# Tuning a minibinder against the protein Q56419

An aspartate stands out on the target, the protein with UniProt accession Q56419. It sits beside a patch of prolines, leucines and alanines, and in the starting complex it drew in a tyrosine, a lysine and an arginine from a 108-residue minibinder. All structures and outcomes here came from computer prediction, with nothing measured at the bench.

Target sequence: MEGRTLEEVQEEVFKRHGVLVPKKELEDLAKALEEAGLLLTEKVEARLKEEEEKLKRERPMRLAGLSYPEGEREARAFLEAFRASYPGEGEEARVLLMPHLEPSRVPEVYGAALAALEKTPPPERIYLVGVAHRPLKEKAAALPVPFQTPFGPALPDLPALQALDALLPFELFNTPLAFREEHSLELPLFFLKGRFPEARVLPLLVARRSPELGEALKVVLRDFPGLLVLAVDLSHVGPRFGDTPLTRTLAEEARRRDLGFLERLAEGEPEAALAFLGANPTRIDGVEVVASLLPLLRERKGKVLAHRLDLEAPTLSAVGAGTLVL

Starting binder: GDLIERLEELAEEVIRYLKEHGEEELAREIEEQIKDIIEALKSGDTESAIEILTELAETIARVLHRLGAPEELVQKVAWLIMDVARALGMSPEQIYEIAKRFARAIER

The predicted pose of the binder on its target:
């Protein structure tokens, strides 16, 4: 509709329908549509402000009853079922890479994360770093409020968050609305809160590479020790992601890229892991998180516990998910 | 102006909790320290105000921990302290130090 003059609209109507609509009637219609659009914009803006104010006090569950059970008893049984789907043993993690993909699609990958948490001493706090799926005002953001879970609220570690904010060249608490529906925090948090009910949380999102975040976190983690969790998915392949239809060859290549990336991280070589992806282009949604956190990943050796390239039959596409301990 | 109002809000939250728990002498001491911050600000002595706030933050944290204060109150007080620190124009390093001292005192 935009980009046309009233005269052009009038001419087009005449060409198509043989009717010359008076300019006054077109002007009246244009004004009415503009006024309706302004009113809708005002209502949307008011609702967004209201939701933003609510998010300054707490972040409610959005995926209860959809991705995990709402009731605490059922939620605990859900955790045990996921642990059982991974028959192996974990290893202690100081850094845990885990997915944020729908849990039922990759149950053994989440099970491997639970196995790692079993071997990990209960931390005082968890640095939970997800991927922003909505724009942030800055490269990264945090929301310093309780996140609701079926196991009770995951309380923020406010002193650690304030210390982190003080070290950054931008305001850390910058985009509350981006957290409203952010599953990359909510889904891993369910598993983390279920295993570490007393741990406070630093809920962080990365939108773009932020070397400043990694340097600041290295300092904060020294003074405020805790578990670092990278809540990231791996390869995104197929038409849902603007790619060619998934073939066996493309799936094998995606699996190889995911494992090559994870193995280089496990050797303590995060720069090599990123360079490996540059030589083998793919859509991995966690790359900005890894690229931001290099100081925390260097020389930290570990193990890949699980990987799955999950096939999406309706879209002929796939998403990779993995569990890595460092 | 607005800084003094924030200091008074911080004082009110902490002092009310202390009085409810029978700590009236400590409440008086904290009230006095906040008055000292305000006096330093009125005389243009921002450095003294920062120094007093830094020590006060640790003292408040230690007291709230000793009394078993609810996490919601601890969070509100922590937020107010950091709001005051920012309004005082404290450097990033000074703000980091207050956050660290508060956290260590509240965890002990």
């Amino acid at each position: 509709m935009e980009g046309r003059t009233l005269e052009e609209v009038q001419e087009e109507v005449f060409k198509r329908h043989g009717v010359l609509v008076p300019k006054k009637e077109l002007e009246d219609l244009a004004k009415a549509l503009e006024e309706a659009g302004l009113l809708l914009t005002e209502k949307v803006e008011a609702r967004l402000k209201e939701e933003e104010e609510k998010l300054k006090r707490e972040r409610p569950m959005r995926l209860a009853g959809l991705s995990y059970p709402e009731g605490e008893r059922e939620a605990r049984a859900f955790l045990e079922a996921f642990r059982a789907s991974y028959p192996g043993e974990g290893e202690e993690a100081r850094v845990l890479l885990m997915p944020h993909l729908e849990p039922s699609r990759v149950p053994e990958v989440y099970g491997a994360a639970l196995a790692a948490l079993e071997k990990t001493p209960p931390p005082e706090r968890i640095y939970l770093v997800g991927v922003a799926h909505r724009p942030l005002k800055e490269k990264a953001a945090a929301l310093p409020v309780p996140f609701q879970t079926p196991f009770g609220p995951a309380l923020p570690d406010l002193p650690a968050l304030q210390a982190l904010d003080a070290l950054l060249p931008f305001e850390l608490f910058n985009t509350p609305l981006a957290f409203r529906e952010e599953h990359s925090l909510e889904l891993p948090l369910f598993f983390l809160k279920g295993r570490f009910p007393e741990a406070r949380v630093l809920p962080l999102l990365v939108a773009r590479r932020s070397p400043e975040l990694g340097e600041a976190l290295k300092v904060v983690l020294r003074d405020f020790p805790g578990l670092l969790v990278l809540a990231v998915d791996l390869s995104h392949v197929g038409p849902r992601f603007g790619d060619t239809p998934l073939t066996r060859t493309l799936a094998e290549e995606a699996r190889r890229r995911d494992l090559g990336f994870l193995e280089r991280l496990a050797e303590g070589e995060p720069e090599a892991a990123l360079a490996f992806l540059g030589a083998n282009p793919t859509r991995i949604d966690g790359v900005e998180v890894v690229a931001s956190l290099l100081p925390l990943l260097r020389e930290r050796k570990g193990k890949v516990l699980a990987h799955r390239l999950d096939l999406e039959a309706p879209t002929l596409s796939a998403v990779g998910a993995g569990t890595l301990v460092l | 102006g607005d800084l003094i109002e924030r200091l008074e809000e911080l004082a009110e939250e902490v002092i009310r909790y202390l009085k409810e728990h029978g700590e009236e002498e400590l409440a008086r001491e904290i009230e006095e320290q906040i008055k000292d911050i305000i006096e330093a600000l009125k005389s243009g002595d921002t450095e003294s105000a920062i120094e007093i706030l830094t020590e006060l933050a640790e003292t408040i944290a230690r007291v709230l921990h000793r009394l078993g204060a609810p996490e919601e109150l601890v969070q509100k007080v922590a937020w107010l302290i950091m709001d005051v620190a920012r309004a005082l124009g404290m450097s990033p390093e000074q703000i980091y130090e207050i956050a660290k001292r508060f956290a260590r005192a509240i965890e002990r």

That aspartate, D223, met Y96, K100 and R104 on binder helix 5. Binder helix 4 lay across target P144, L155, P156, L158, Q162 and F173.

## 1. E71D + P92Y

Binder E71, on helix 4, rested against target L155, while binder P92, on helix 5, grazed target A166. Predicted affinity was lower with the two mutations, so the starting design was kept. The binder could not be placed reliably, leaving it unclear whether the shorter acid or the bulky ring was responsible.

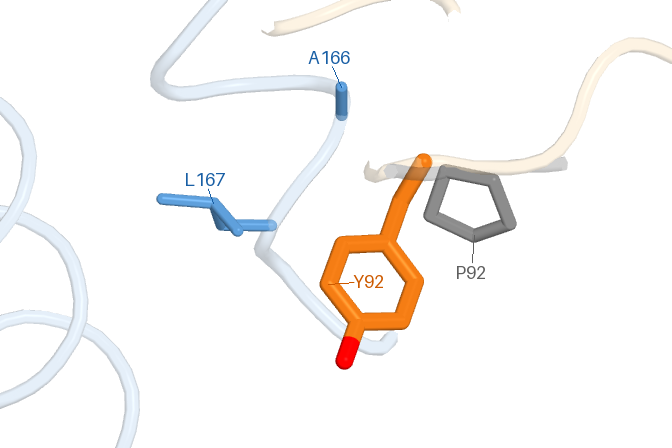
P92Y near target A166 and L167, with the old side chain in gray, the new one in orange and target residues in blue. Each close-up shows one of several predicted models, with close polar atoms joined by dashes; some don't hold up in repeat predictions, and the text doesn't count them.

## 2. Q75I + I95M

On helix 4, binder Q75 lay against target P156 and L158; on helix 5, I95 touched target A166. The calculation disfavored this pair, and neither mutation was carried forward. Both new side chains were nonpolar, like the surface beneath those positions, but without a trustworthy model of the complex the loss went unexplained.

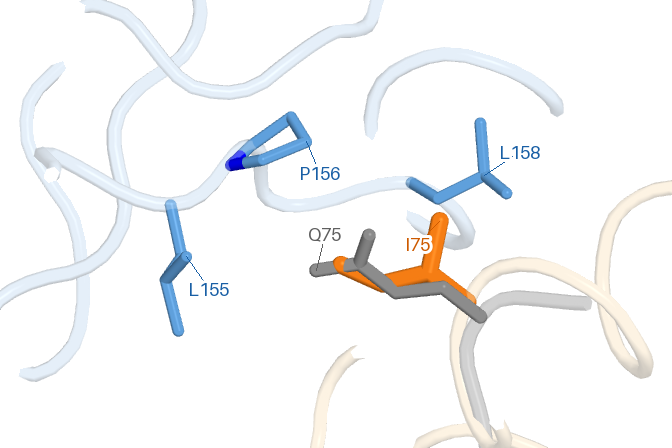
Q75I with target L155, P156 and L158.

## 3. M82Y + I95F

Aromatic rings replaced binder M82, which met target Q162 from helix 4, and binder I95, beside target A166. Together they were predicted to strengthen binding greatly, and this became the best design so far.

Y82 lay against target Q162, D165 and F173 and hydrogen-bonded to D165, while F95 stayed on A166. Binder A78 gained contact with target L158 and a backbone hydrogen bond to Q162, although binder E71, Q75 and W79 lost some packing. Tyrosine plausibly suited this mixed surface by offering both a ring and a hydroxyl, but this design alone could not separate the two mutations.

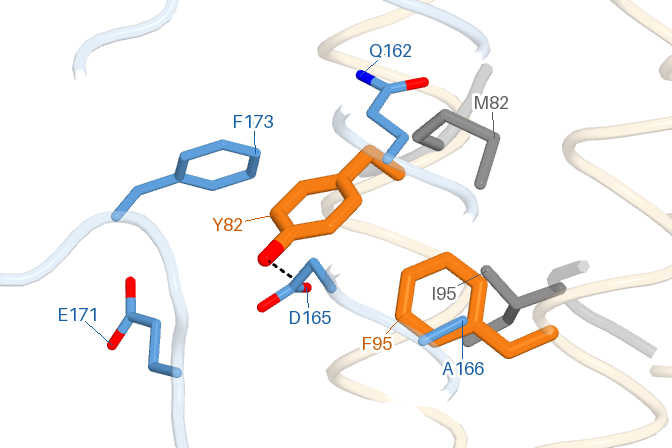
M82Y + I95F among target Q162, D165, A166, E171 and F173.

## 4. R86K

Binder R86, on helix 4, now formed a salt bridge with target D165. Lysine left predicted affinity about the same and was not adopted. K86 made the same bridge, which suggests that a positive charge on a flexible side chain served as well in either form.

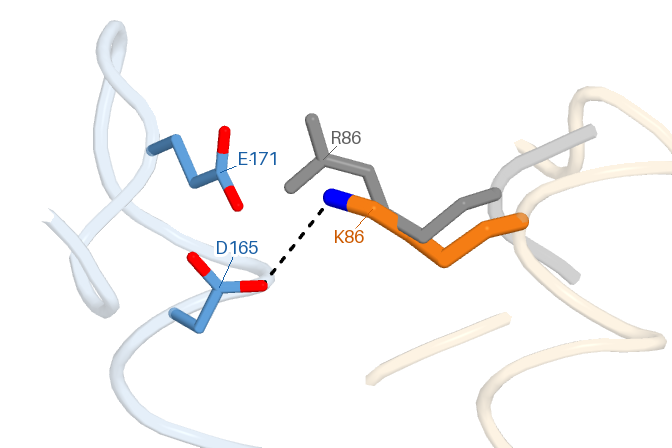
R86K beside target D165 and E171.

## 5. F95I + I98F

This design shifted a ring along helix 5, from binder position 95, on target A166, to position 98, which had no lasting target contact. The swap was predicted to be tolerated without benefit, so design 3 remained the best design so far.

I95 still touched A166, and F98 found no steady partner. Since the earlier gain survived without F95, Y82 was its likelier source, although I98F kept this from being a clean comparison.

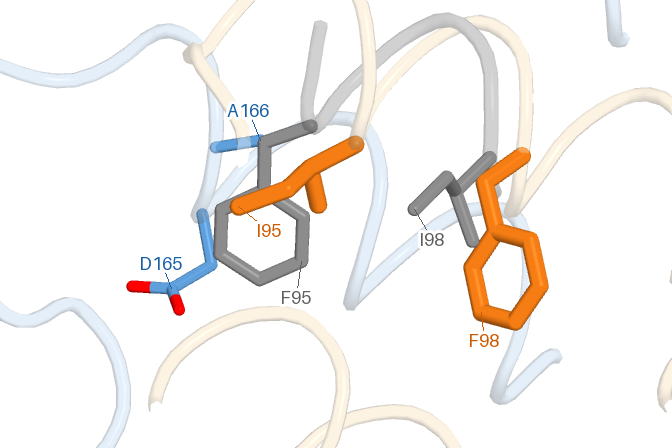
F95I + I98F with target D165 and A166.

## 6. F95L

Binder F95, resting on target A166, was changed alone to leucine. Predicted affinity was much higher, and L95 was carried forward.

The leucine only brushed A166. Binder Y82 gained a hydrogen bond to the backbone of target Q162 and left F173, while binder E71 returned to target L155. A smaller side chain may have let the helices settle differently, but design 5 showed those same shifts without a gain, so the contacts do not explain the size of this one.

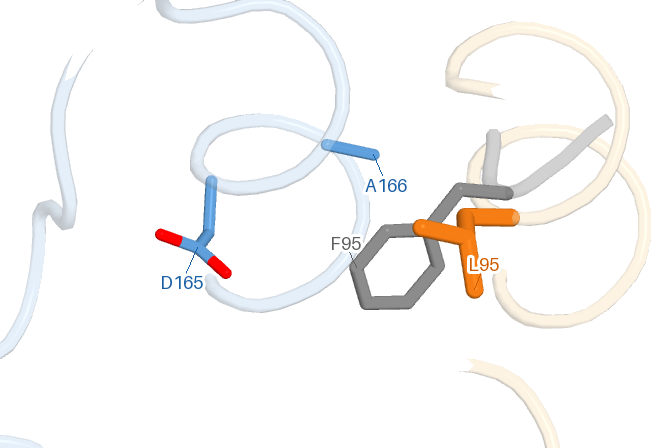
F95L next to target D165 and A166.

## 7. W79I + Y96N

Binder W79, on helix 4, covered target P144, L158 and F173. Binder Y96 nestled among target A163, L167, V219, V220 and D223, hydrogen-bonding to D223 and the V219 backbone. Replacing both was predicted to be severely damaging, and design 6 stood.

No dependable binding arrangement emerged. Asparagine is probably too short and polar to reproduce the tyrosine's packing and reach, though W79I may have shared the blame.

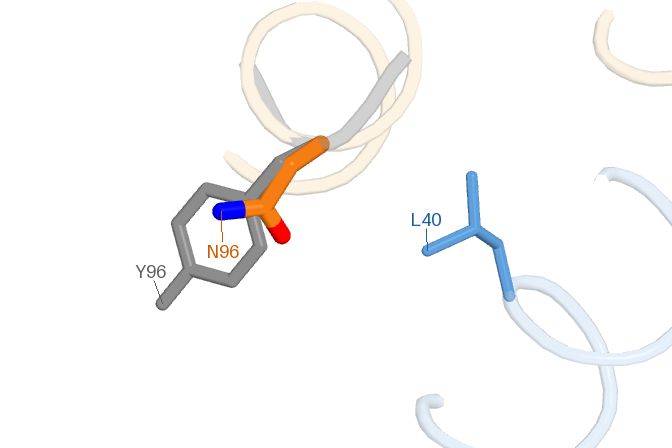
Y96N with target L40, showing the old binder laid onto the new pose.

## 8. W79N + K100R

Binder W79, over target P144, L158 and F173, was mutated along with binder K100, which touched target F224 and formed a salt bridge with D223. The calculation showed no real preference, so design 6 was retained.

N79 traded the ring's packing for a hydrogen bond to target Q162. R100 still touched D223, but neither it nor binder R104 formed a salt bridge there. Tryptophan thus appeared replaceable in this setting, perhaps because the new polar contact compensated, which points toward Y96N as the larger problem in design 7.

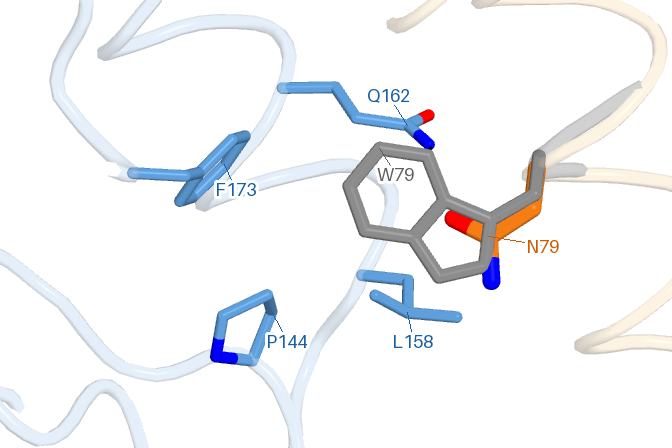
W79N amid target P144, L158, Q162 and F173.

## 9. L95I + I106R

On helix 5, binder L95 lightly touched target A166, and binder I106 had no regular partner on the target. This pair was favored by the calculation and became the best design so far.

I95 sat more fully against A166. R106 reached target P159, despite coming near the like charge of target R200. Arginine's long hydrocarbon stem can lie against a proline ring while its tip stays in water, which may have helped, but either mutation could have supplied the gain.

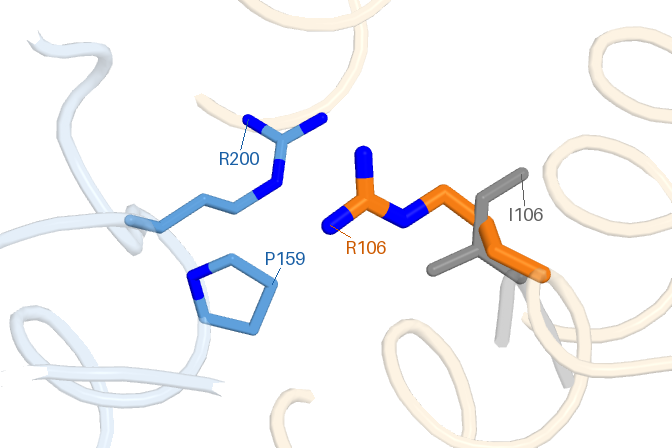
I106R near target P159 and R200.

## 10. A69W + E72R + R106I

Binder A69, in a loop, and E72, on helix 4, had no persistent target contacts, whereas R106 leaned on target P159. The trio was predicted to weaken binding sharply and was discarded.

W69 reached target R200, while R72 and I106 made no steady contact. Binder Y82 lost its hydrogen bond to the target Q162 backbone, and binder R104 its bridge to D223. The added bulk or charge may have disturbed the fit, though no single mutation was isolated.

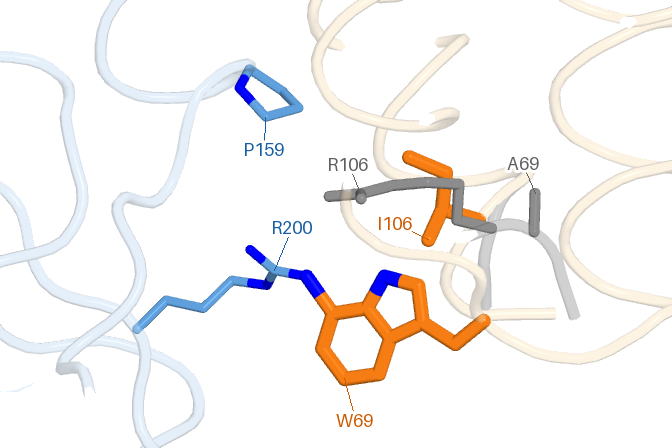
R106I + A69W with target P159 and R200.

## 11. K76Y + R106I

Binder K76, on helix 4, did not engage the target, and binder R106 lay on target P159 near R200. Predicted affinity hardly moved, leaving design 9 in place.

Y76 found no partner, and I106 just skimmed P159. Binder E107 gained a salt bridge to target R125 as binder K100 lost its own to D223, possibly an even trade.

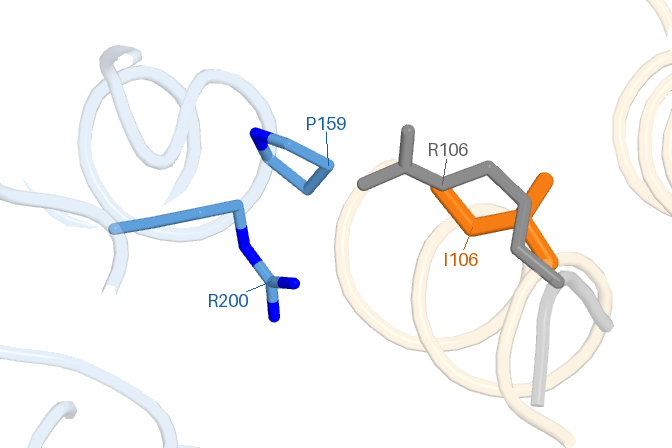
R106I beside target P159 and R200.

## 12. I98M + R106I

Removal of binder R106 from target P159 was next paired with a mutation at binder I98, which lacked a steady target contact. This too was predicted to be neutral, and design 9 was kept.

Neither new side chain held onto the target, but binder F102 met P159 and binder E107 bridged to target R125. Together with design 11, this suggests that R106 was dispensable and that its removal alone did not account for design 10.

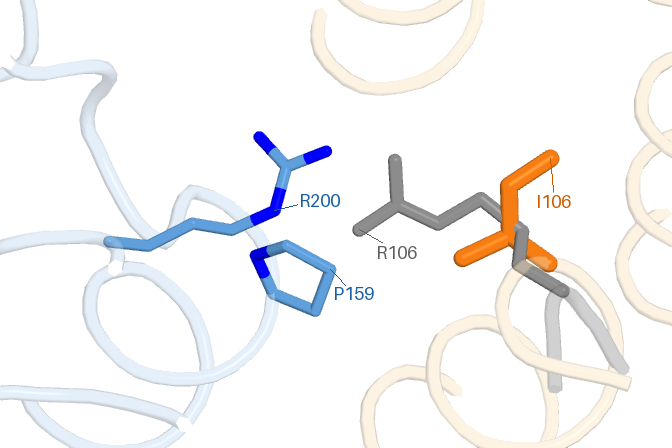
R106I shown with target P159 and R200.

## 13. V74M + E93R

Neither binder V74, on helix 4, nor E93, on helix 5, consistently touched the target. The calculation neither favored nor disfavored the mutations, and they were left behind. M74 remained out of contact and R93 only grazed target V219, probably too little engagement for even a charge reversal to matter.

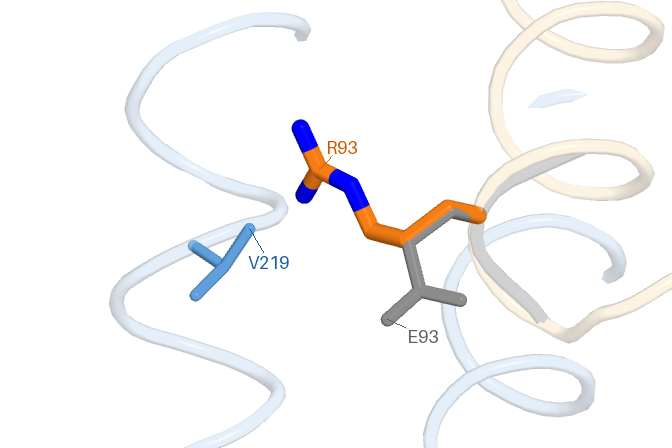
E93R near target V219.

## 14. W79I + K100L

Binder W79 spanned target P144, L158 and F173, and binder K100 paired with the charge of target D223. With aliphatic side chains at both positions, predicted affinity was lower, and the pair was dropped.

I79 reached only L158, while L100 touched target D223 and F224 without a salt bridge. Design 8 had tolerated losing both the ring and that bridge, but it offered a new hydrogen bond and kept a positive charge near D223. Lacking either compensation may explain the difference.

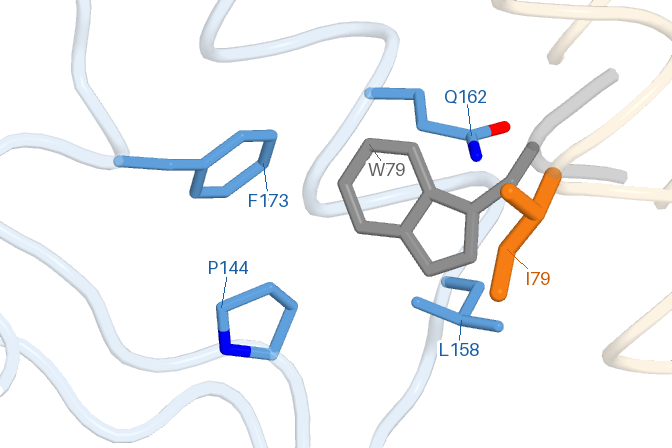
W79I among target P144, L158, Q162 and F173.

## What this target wants from a binder

Design 9 was the best overall, with a confidently modelled interface and much higher predicted affinity than the start. Because position 95 had returned to isoleucine, its net mutations were M82Y + I106R.

Final binder: GDLIERLEELAEEVIRYLKEHGEEELAREIEEQIKDIIEALKSGDTESAIEILTELAETIARVLHRLGAPEELVQKVAWLIYDVARALGMSPEQIYEIAKRFARARER

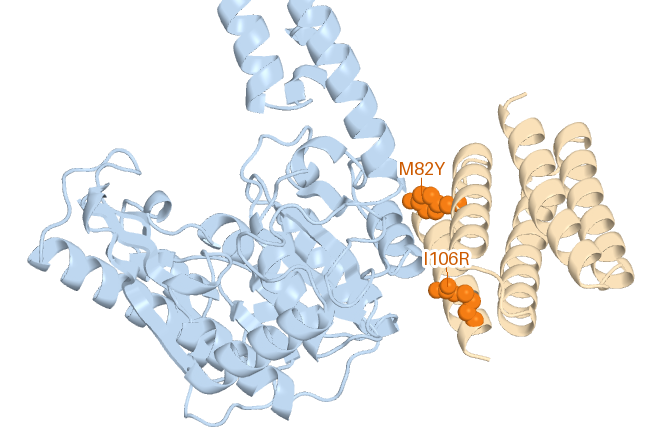
The whole final complex, with the target in pale blue, the binder in pale orange and the side chains changed by M82Y + I106R as orange spheres.

The predictions favor a tyrosine on each contacting helix, combining packing with hydrogen bonds: binder Y82 at target Q162 and D165, and binder Y96 among target L167, V219 and D223. The favored designs also kept positive side chains at binder 100 and 104 facing D223, and at 86 near target D165 or E171. Alanines at binder 99 and 103 fitted against target P159, though they were never varied.

At binder 95 the predictions lean toward leucine or isoleucine, while 106 accepted arginine or isoleucine, and 79 accepted tryptophan or, alongside K100R, asparagine. They argue against combining W79I with loss of Y96 or of the charge at 100, and against E71D + P92Y, Q75I + I95M and A69W + E72R + R106I. Each of these warnings applies to a combination, since none of its mutations was tried alone.